# Binding a helical face of molybdenum cofactor biosynthesis protein C

How does a small protein grip a surface that mixes grease with charge? The site on molybdenum cofactor biosynthesis protein C from Shouchella is mostly helical, with alanines and leucines scattered among polar and charged side chains. A binder has to cover the nonpolar patches while compensating any polar group it takes away from water.

We start from a 91-residue minibinder and compare each variant with the template, the best design so far. All structures and binding effects here are inferred by computation, not observed in experiments.

Target sequence: MWRKQEGARTGLTELPKTNATSQQAIAKTSVQMNRDLYESLQRGALHEASVLENARAAGTLAAKKTSSVLPYCHFKPLSAVAISFDWKVGSGVWELLIEAEVKARHAATVDSEALMAATVTALAVFDSCKSISQSIVLGPCYLSRKRT

Starting binder: SDDEDKEIVFFMYLLAKFLKSKDKGKQKKIAKQMKKLAKKNKKLKKAFKEAGIKDADELIKIAKKEAKAGAKKLLKGSLSKLFKAFQKQLS

Predicted complex (target, then binder):
Amino acid sequence: MWRKQEGARTGLTELPKTNATSQQAIAKTSVQMNRDLYESLQRGALHEASVLENARAAGTLAAKKTSSVLPYCHFKPLSAVAISFDWKVGSGVWELLIEAEVKARHAATVDSEALMAATVTALAVFDSCKSISQSIVLGPCYLSRKRT
Amino acid sequence: SDDEDKEIVFFMYLLAKFLKSKDKGKQKKIAKQMKKLAKKNKKLKKAFKEAGIKDADELIKIAKKEAKAGAKKLLKGSLSKLFKAFQKQLS
Repeated sequence: MWRKQEGARTGLTELPKTNATSQQAIAKTSVQMNRDLYESLQRGALHEASVLENARAAGTLAAKKTSSVLPYCHFKPLSAVAISFDWKVGSGVWELLIEAEVKARHAATVDSEALMAATVTALAVFDSCKSISQSIVLGPCYLSRKRT
Repeated sequence: SDDEDKEIVFFMYLLAKFLKSKDKGKQKKIAKQMKKLAKKNKKLKKAFKEAGIKDADELIKIAKKEAKAGAKKLLKGSLSKLFKAFQKQLS
């Protein structure tokens, strides 16, 4: 595995922030389900807690591996990956909401890592549930920042 | 390491498969794979310790009880602590 270190300042422009500044990004997405799949998770046919915990783990690993997939996204150690779930249910909607918060120290943004975490978490839910439903839809994945 | 993290995620998927299975032959094969991973993976051992689980044999006993009780929406007790400990090791 090859990693490029972020230590070369070219002499063109200094970074505007100190190296002590944390970088944060929050990405959101969702998994849109049908009634049958939602009921299968609620009645325990798929053991919902293990589906969600496995998805959280897969998303966490994906955030850490973003530089292995995206060639212009340089490796950076992450200080936090926090993934949360919430349900949006009612009026013909059965939607699992996913939020991924990623933090790192020093300079580089973590937008791609947050997006990777959210996307792969949703994909892992899909993968665990695909035997029950042929109509799973992964929702839009987007950044939602509070501050940097 | 990368290999250790991948093994934790694989262990979590094996545990989910074990909890879902009603076939004792399949459970036995899955348990063997889980024991193998737990012997060599330091992060799995740390997660067991944090959750108050002695070893993979104790985990398998807990998981058998959970599988017999039927699938549950929420994990409780040692399994809940164990999943939190897995996430901590991955972070």

## 1. Position 83

Is the binder worse after F to V at position 83?

Prediction: Yes, it binds far worse.

In the template, F83 in helix 5 rests against the target's E53. With valine, the binder cannot be placed reliably. A short, branched side chain probably cannot replace the ring's reach, and it also suits a helix less well.

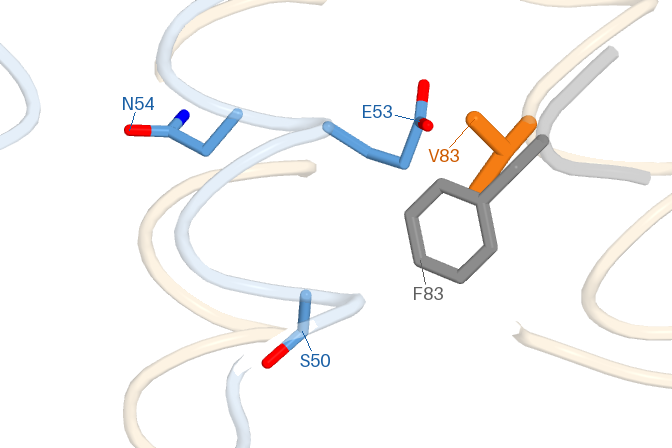
F to V at position 83 near target S50, E53 and N54, with the old side chain gray, the new one orange and target residues blue. Dashes in these pictures mark polar contacts in a single prediction; the text goes by what most predictions agree on, which may be fewer bonds.

## 2. Position 71

Does A to L at position 71 make the binder less sticky toward the target?

Prediction: Yes, less sticky.

The loop residue A71 lies against the target's G44 and H47. Leucine meets target A45 instead, and the binder's L75 loses target A49. The extra bulk may unseat the loop.

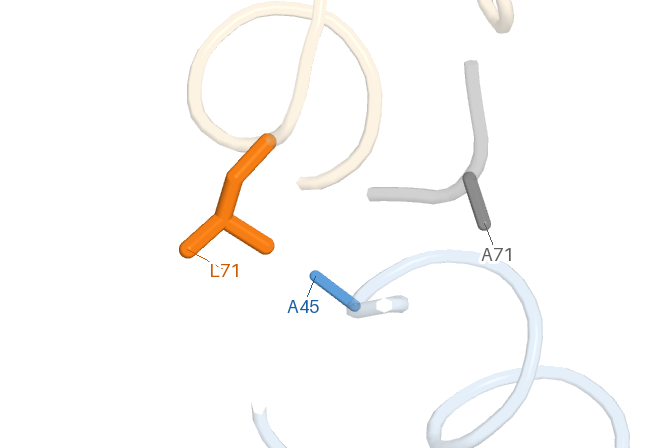
A to L at position 71 beside target A45, with the old binder laid onto the new pose.

## 3. Positions 13, 66 and 90

With Y to K at position 13, E to Q at position 66 and L to V at position 90, is the complex more or less stable?

Prediction: Much less stable.

In the template, Y13 in helix 1 covers target N54, while E66 in helix 4 only grazes target H47. L90 in helix 5 contacts target A57 and makes a backbone hydrogen bond to target K64. The variant has no dependable pose. Losing the ring or shortening the leucine could matter, but their effects cannot be separated.

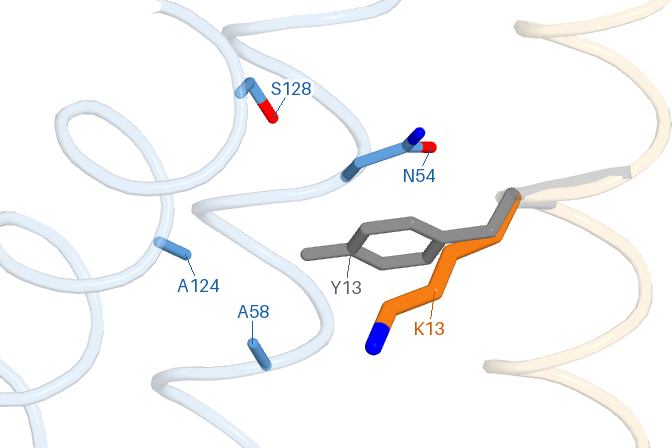
Y to K at position 13 near target N54, A58, A124 and S128, with the variant laid onto the earlier pose.

## 4. Positions 66, 72 and 83

Do E to Q at position 66, K to T at position 72 and F to D at position 83 make a worse binder?

Prediction: Yes, a far worse one.

The binder's E66 and loop residue K72 are marginal contacts near target H47. Aspartate at 83 is the likelier culprit, since it would replace a ring with negative charge beside the target's acidic E53. Without a reliable pose, that remains a guess.

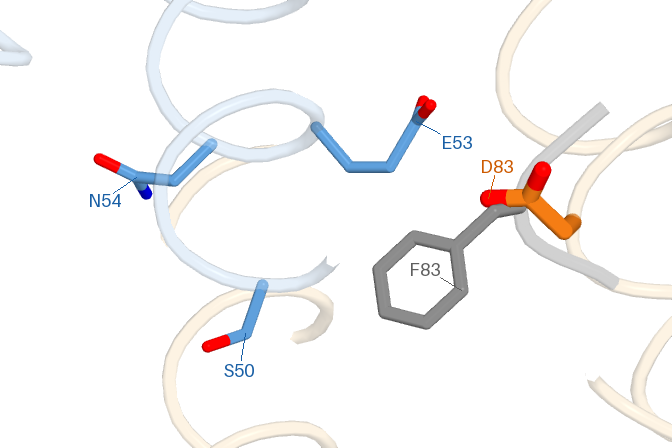
F to D at position 83 near target S50, E53 and N54.

## 5. Position 90

Is the binder less sticky with L to M at position 90?

Prediction: Yes, much less sticky.

Methionine keeps leucine's contact with target A57 and the backbone hydrogen bond to target K64, and it also reaches target T60 and L61. These contacts do not explain the loss. Holding a more flexible side chain still may carry a cost.

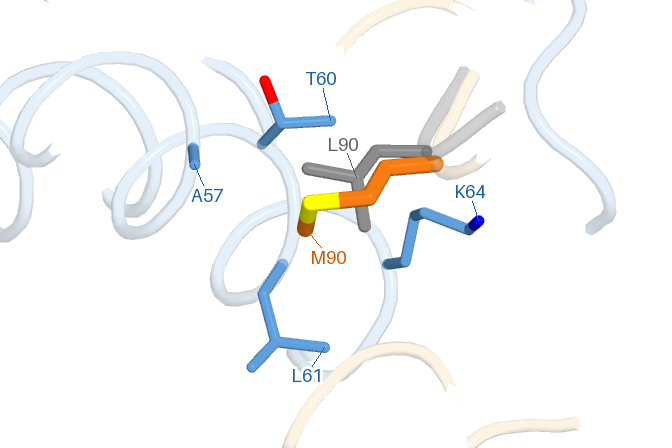
L to M at position 90 among target A57, T60, L61 and K64.

## 6. Positions 5, 9 and 90

What happens to the complex's stability with D to P at position 5, V to A at position 9 and L to F at position 90?

Prediction: It falls sharply.

In the template's helix 1, D5 forms a salt bridge with target K64, and V9 joins L90 in covering target A57. Proline removes the charge and can disturb a helix, alanine covers less, and phenylalanine may crowd. Any could contribute, and the variant's placement is uncertain.

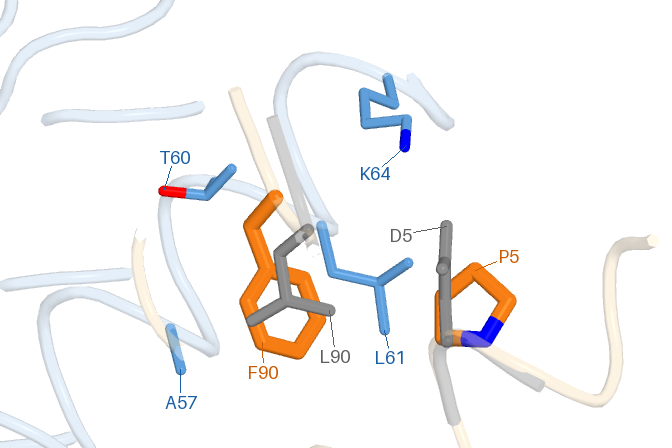
L to F at position 90 and D to P at position 5 near target A57, T60, L61 and K64, with the variant laid onto the earlier pose.

## 7. Positions 9, 72 and 90

Is the binder worse after V to I at position 9, K to R at position 72 and L to F at position 90?

Prediction: Yes, it binds far worse.

The mutation at 72 preserves the charge of a peripheral residue. The other two enlarge side chains that already meet target A57, so crowding is plausible. No trustworthy pose emerges to show which matters.

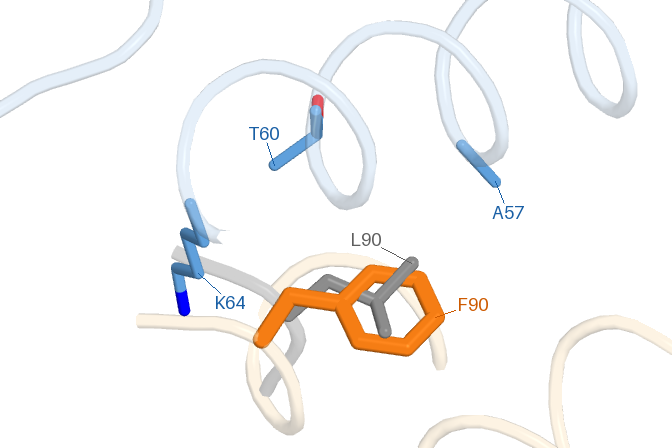
L to F at position 90 near target A57, T60 and K64.

## 8. Position 83

Does F to Y at position 83 reduce the binder's stickiness?

Prediction: No, it becomes much stickier.

Tyrosine keeps the ring against target E53 and adds contact with target S50. Its hydroxyl is the only chemical difference, and a polar tip may suit these polar neighbors, although no hydrogen bond from it is evident. This variant becomes the template.

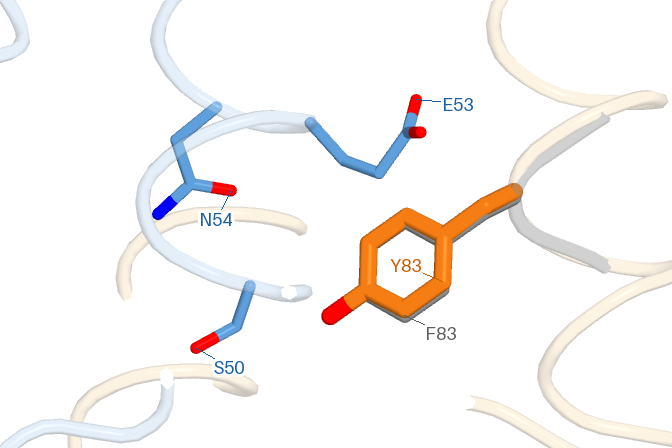
F to Y at position 83 beside target S50, E53 and N54.

## 9. Positions 5, 75 and 83

Is the complex more or less stable with D to S at position 5, L to M at position 75 and Y to F at position 83?

Prediction: Much less stable.

Serine gives up the salt bridge to target K64. In the loop, methionine keeps L75's contact with target A49 but not H47, and binder K73 loses its hydrogen bond to target Q42. Phenylalanine still reaches target S50 and E53, so touching S50 is probably not the whole of tyrosine's advantage. The blame cannot be divided here.

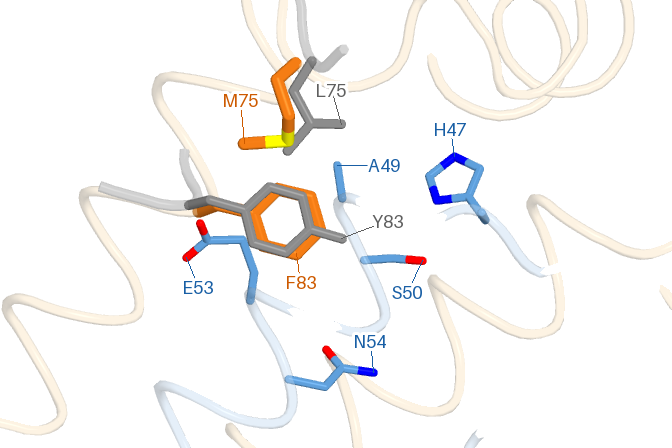
Y to F at position 83 and L to M at position 75 near target H47, A49, S50 and E53.

## 10. Position 66

Does E to L at position 66 make a worse binder?

Prediction: No, it binds about the same.

In this template, E66 hydrogen-bonds to target H47. Leucine rests on target L46 instead, and binder L19 makes the same switch, while binder K73 lets go of target Q42 and E48. Nonpolar contact seems to offset the lost polar bonds. The template keeps E66.

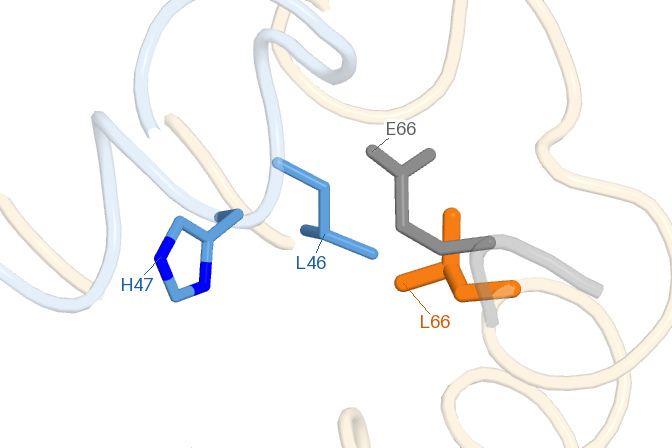
E to L at position 66 beside target L46 and H47.

## 11. Positions 9, 66 and 71

Is the binder less sticky with V to I at position 9, E to R at position 66 and A to F at position 71?

Prediction: Yes, much less sticky.

All three add bulk: V9 faces target A57, E66 bonds to target H47, and A71 sits against target G44. Arginine also reverses a charge. The pose becomes unreliable. Phenylalanine is a suspect, given leucine's result at 71, but it is not tested alone.

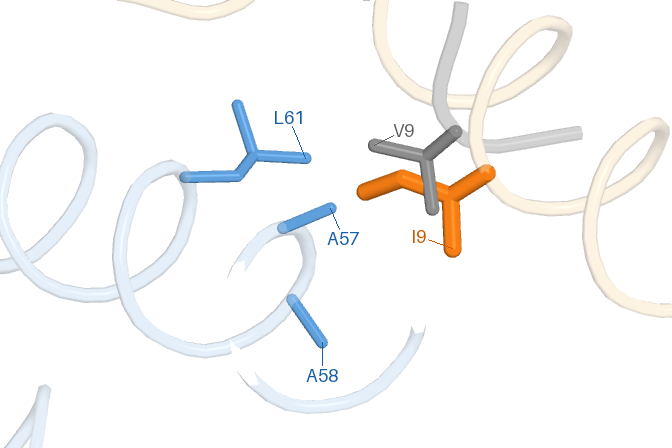
V to I at position 9 near target A57, A58 and L61.

## 12. Positions 6, 13 and 16

Do K to E at position 6, Y to F at position 13 and A to Q at position 16 make the complex more or less stable?

Prediction: Much more stable.

All three lie in helix 1. K6 only brushes target L61, whereas glutamate forms a salt bridge with target K65, which binder D2 relinquishes. Phenylalanine keeps the ring on target N54. A16 hardly reaches the target, but glutamine lies against its S50 and hydrogen-bonds to its S128.

The pose shifts too. Binder V9 gains target L61, L19 moves from target H47 to L46, and K20 bonds to the backbone of target S128, while K73 loses its bond to target Q42. Better charge pairing and longer polar reach plausibly help, though no single mutation can be credited. All three enter the template.

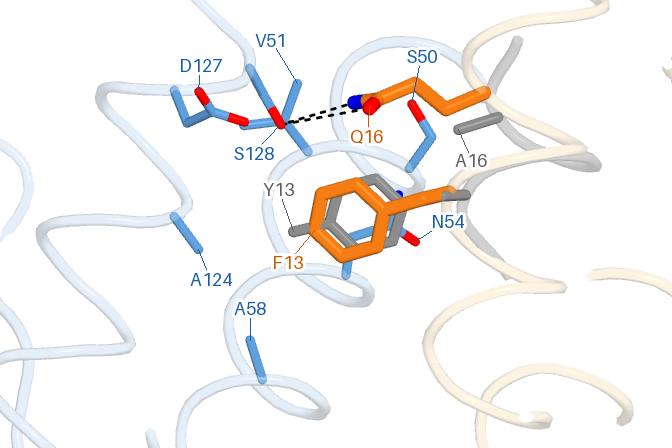
Y to F at position 13 and A to Q at position 16 near target S50, N54, D127 and S128.

## 13. Position 13

Is the binder worse after F to T at position 13?

Prediction: Yes, it binds worse.

Threonine scarcely reaches target N54, which the ring covers. Binder Q16 picks up a hydrogen bond to that residue, but K20 loses target S128, and both L19 and E66 lose target L46. The ring's broad surface may help seat the helix.

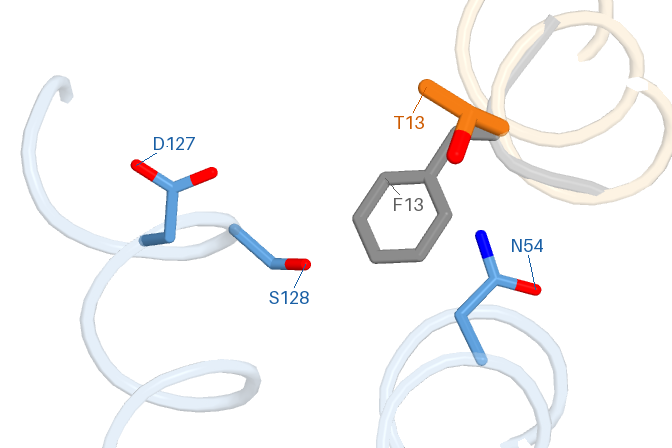
F to T at position 13 near target N54, D127 and S128.

## 14. Position 5

Does D to W at position 5 leave the binder less sticky?

Prediction: Yes, less sticky.

Tryptophan lies against target L61 and K64 but cannot replace aspartate's salt bridge with the lysine. The pose shifts, and the binder loses packing against target K65 and L46. Charge pairing appears more useful here than bulk.

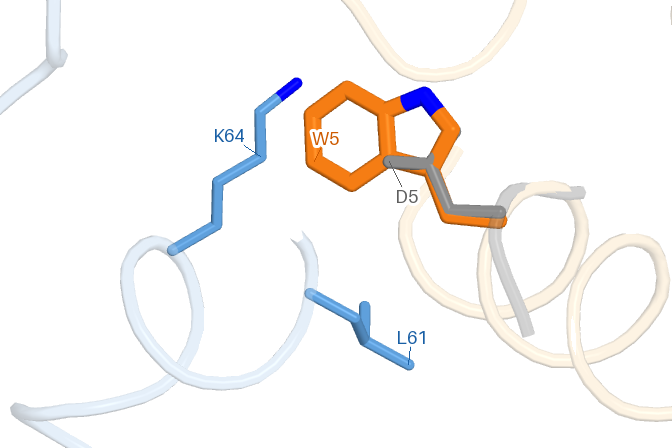
D to W at position 5 beside target L61 and K64.

## 15. Positions 16, 75 and 91

How does the complex's stability respond to Q to L at position 16, L to I at position 75 and S to L at position 91?

Prediction: It is less stable.

Leucine at 16 contacts target S50 and V51 but cannot hydrogen-bond to target S128. Isoleucine at 75 loses its predecessor's steady hold on target L46 and A49. At the binder's tip, L91 gains target A80 and V81, apparently too little to offset the combined losses.

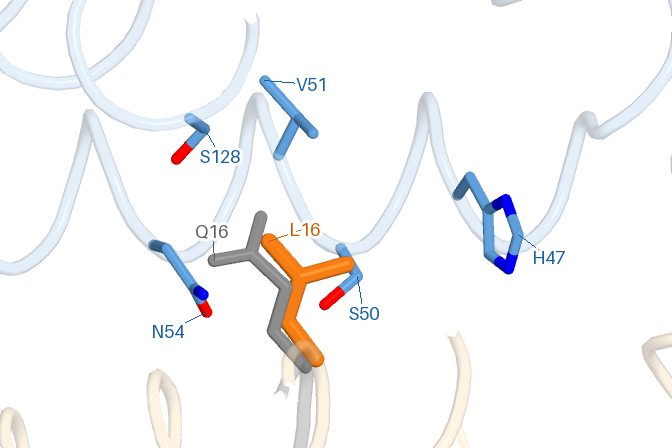
Q to L at position 16 near target S50, V51, N54 and S128.

## 16. Position 12

Does M to H at position 12 make a worse binder?

Prediction: Yes, it binds worse.

M12 in helix 1 spans target E53, N54 and A57, with a backbone hydrogen bond to N54. Histidine loses that bond and the E53 contact, and binder K20 loses target S128. A stiff, polar ring probably follows this surface less well than flexible methionine.

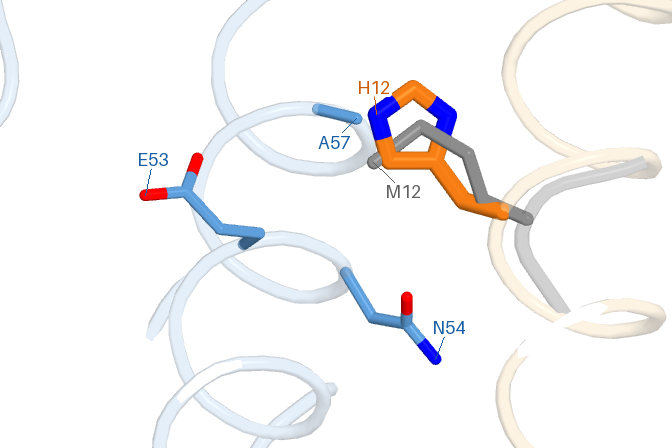
M to H at position 12 among target E53, N54 and A57.

## 17. Position 13

Is the binder less sticky with F to Y at position 13?

Prediction: No, about equally sticky.

Both rings cover target N54, and binder Q16 adds a hydrogen bond to it without clear benefit. The hydroxyl seems to matter little, suggesting that variant 12 owes its gain mainly to the mutations at 6, 16 or both. F13 stays.

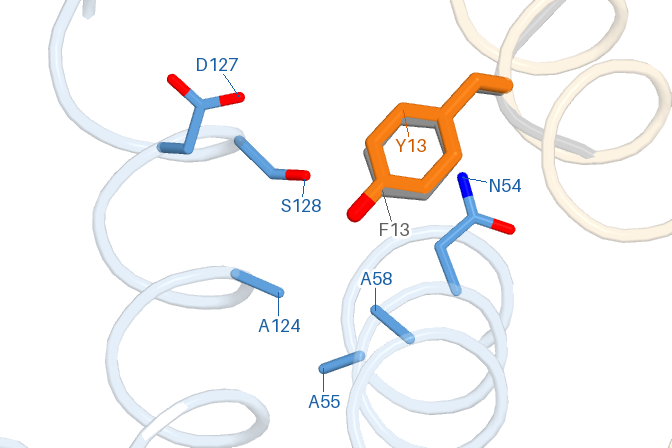
F to Y at position 13 near target N54, A58, D127 and S128.

## 18. Position 2

Is the complex more or less stable with D to R at position 2?

Prediction: About equally stable.

D2, in the binder's opening loop, now only skims target K65, and arginine makes no lasting contact. Binder D3 forms a salt bridge with that lysine, perhaps cushioning the charge reversal. The template is unchanged.

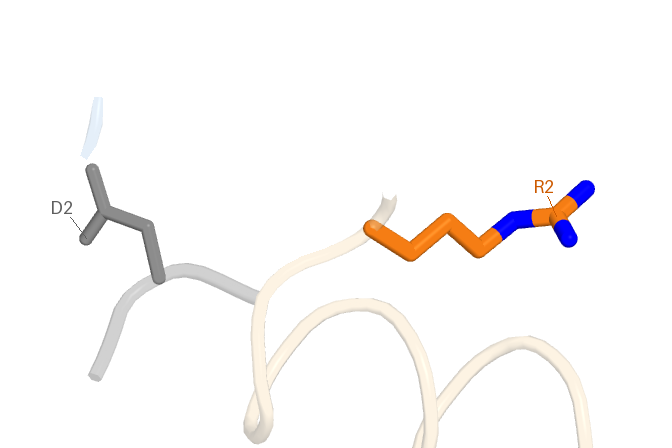
D to R at position 2, with the old binder laid onto the new pose and no target residue close enough to draw.

## 19. Position 87

Is the binder worse after Q to F at position 87?

Prediction: Yes, it binds far worse.

Q87 in helix 5 lies along target R56 and hydrogen-bonds to target T60. Phenylalanine keeps only the R56 contact, while binder L79 loses target L46 and Y83 trades target A49 for S50. Glutamine's amide probably helps hold this helix in position.

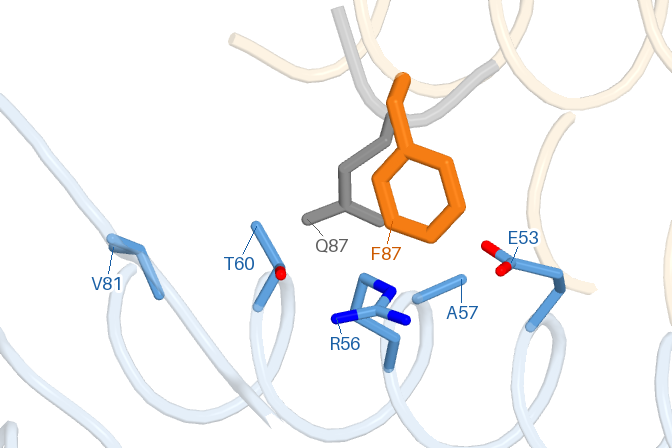
Q to F at position 87 near target E53, R56, A57 and T60.

## What this target wants

The best design is variant 12, predicted to bind far better than the start. It carries K to E at position 6, Y to F at position 13, A to Q at position 16 and F to Y at position 83.

Final binder: SDDEDEEIVFFMFLLQKFLKSKDKGKQKKIAKQMKKLAKKNKKLKKAFKEAGIKDADELIKIAKKEAKAGAKKLLKGSLSKLYKAFQKQLS

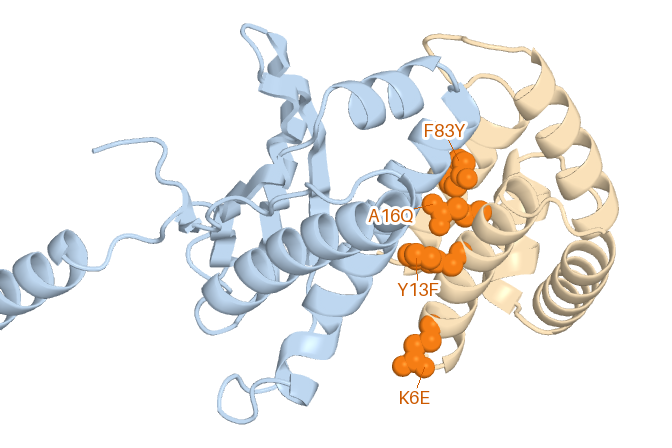
The final complex, with the target pale blue, the binder pale orange and side chains that differ from the start as orange spheres.

The predictions favor an interface carried mainly by binder helices 1 and 5. On helix 1, they favor acids at 5 and 6 facing target K64 and K65, methionine at 12, and phenylalanine or tyrosine at 13 over target N54. Q16 and K20 supply hydrogen bonds to target S128, although the individual contributions of E6, Q16 and K20 are unresolved.

On helix 5, they favor tyrosine at 83 against target E53, glutamine at 87 bonding to target T60, and leucine at 90, which shares target A57 with binder V9 and M12. Binder L19, L75 and L79 gather around target L46, and nearby position 71 does best kept small. Positions 2 and 66 tolerate at least some change.

The predictions argue against shrinking the rings at 13 and 83, enlarging A71, or trading the polar partners at 5 and 87 for hydrophobic bulk. As methionine at 90 illustrates, touching more of this target does not guarantee better predicted binding.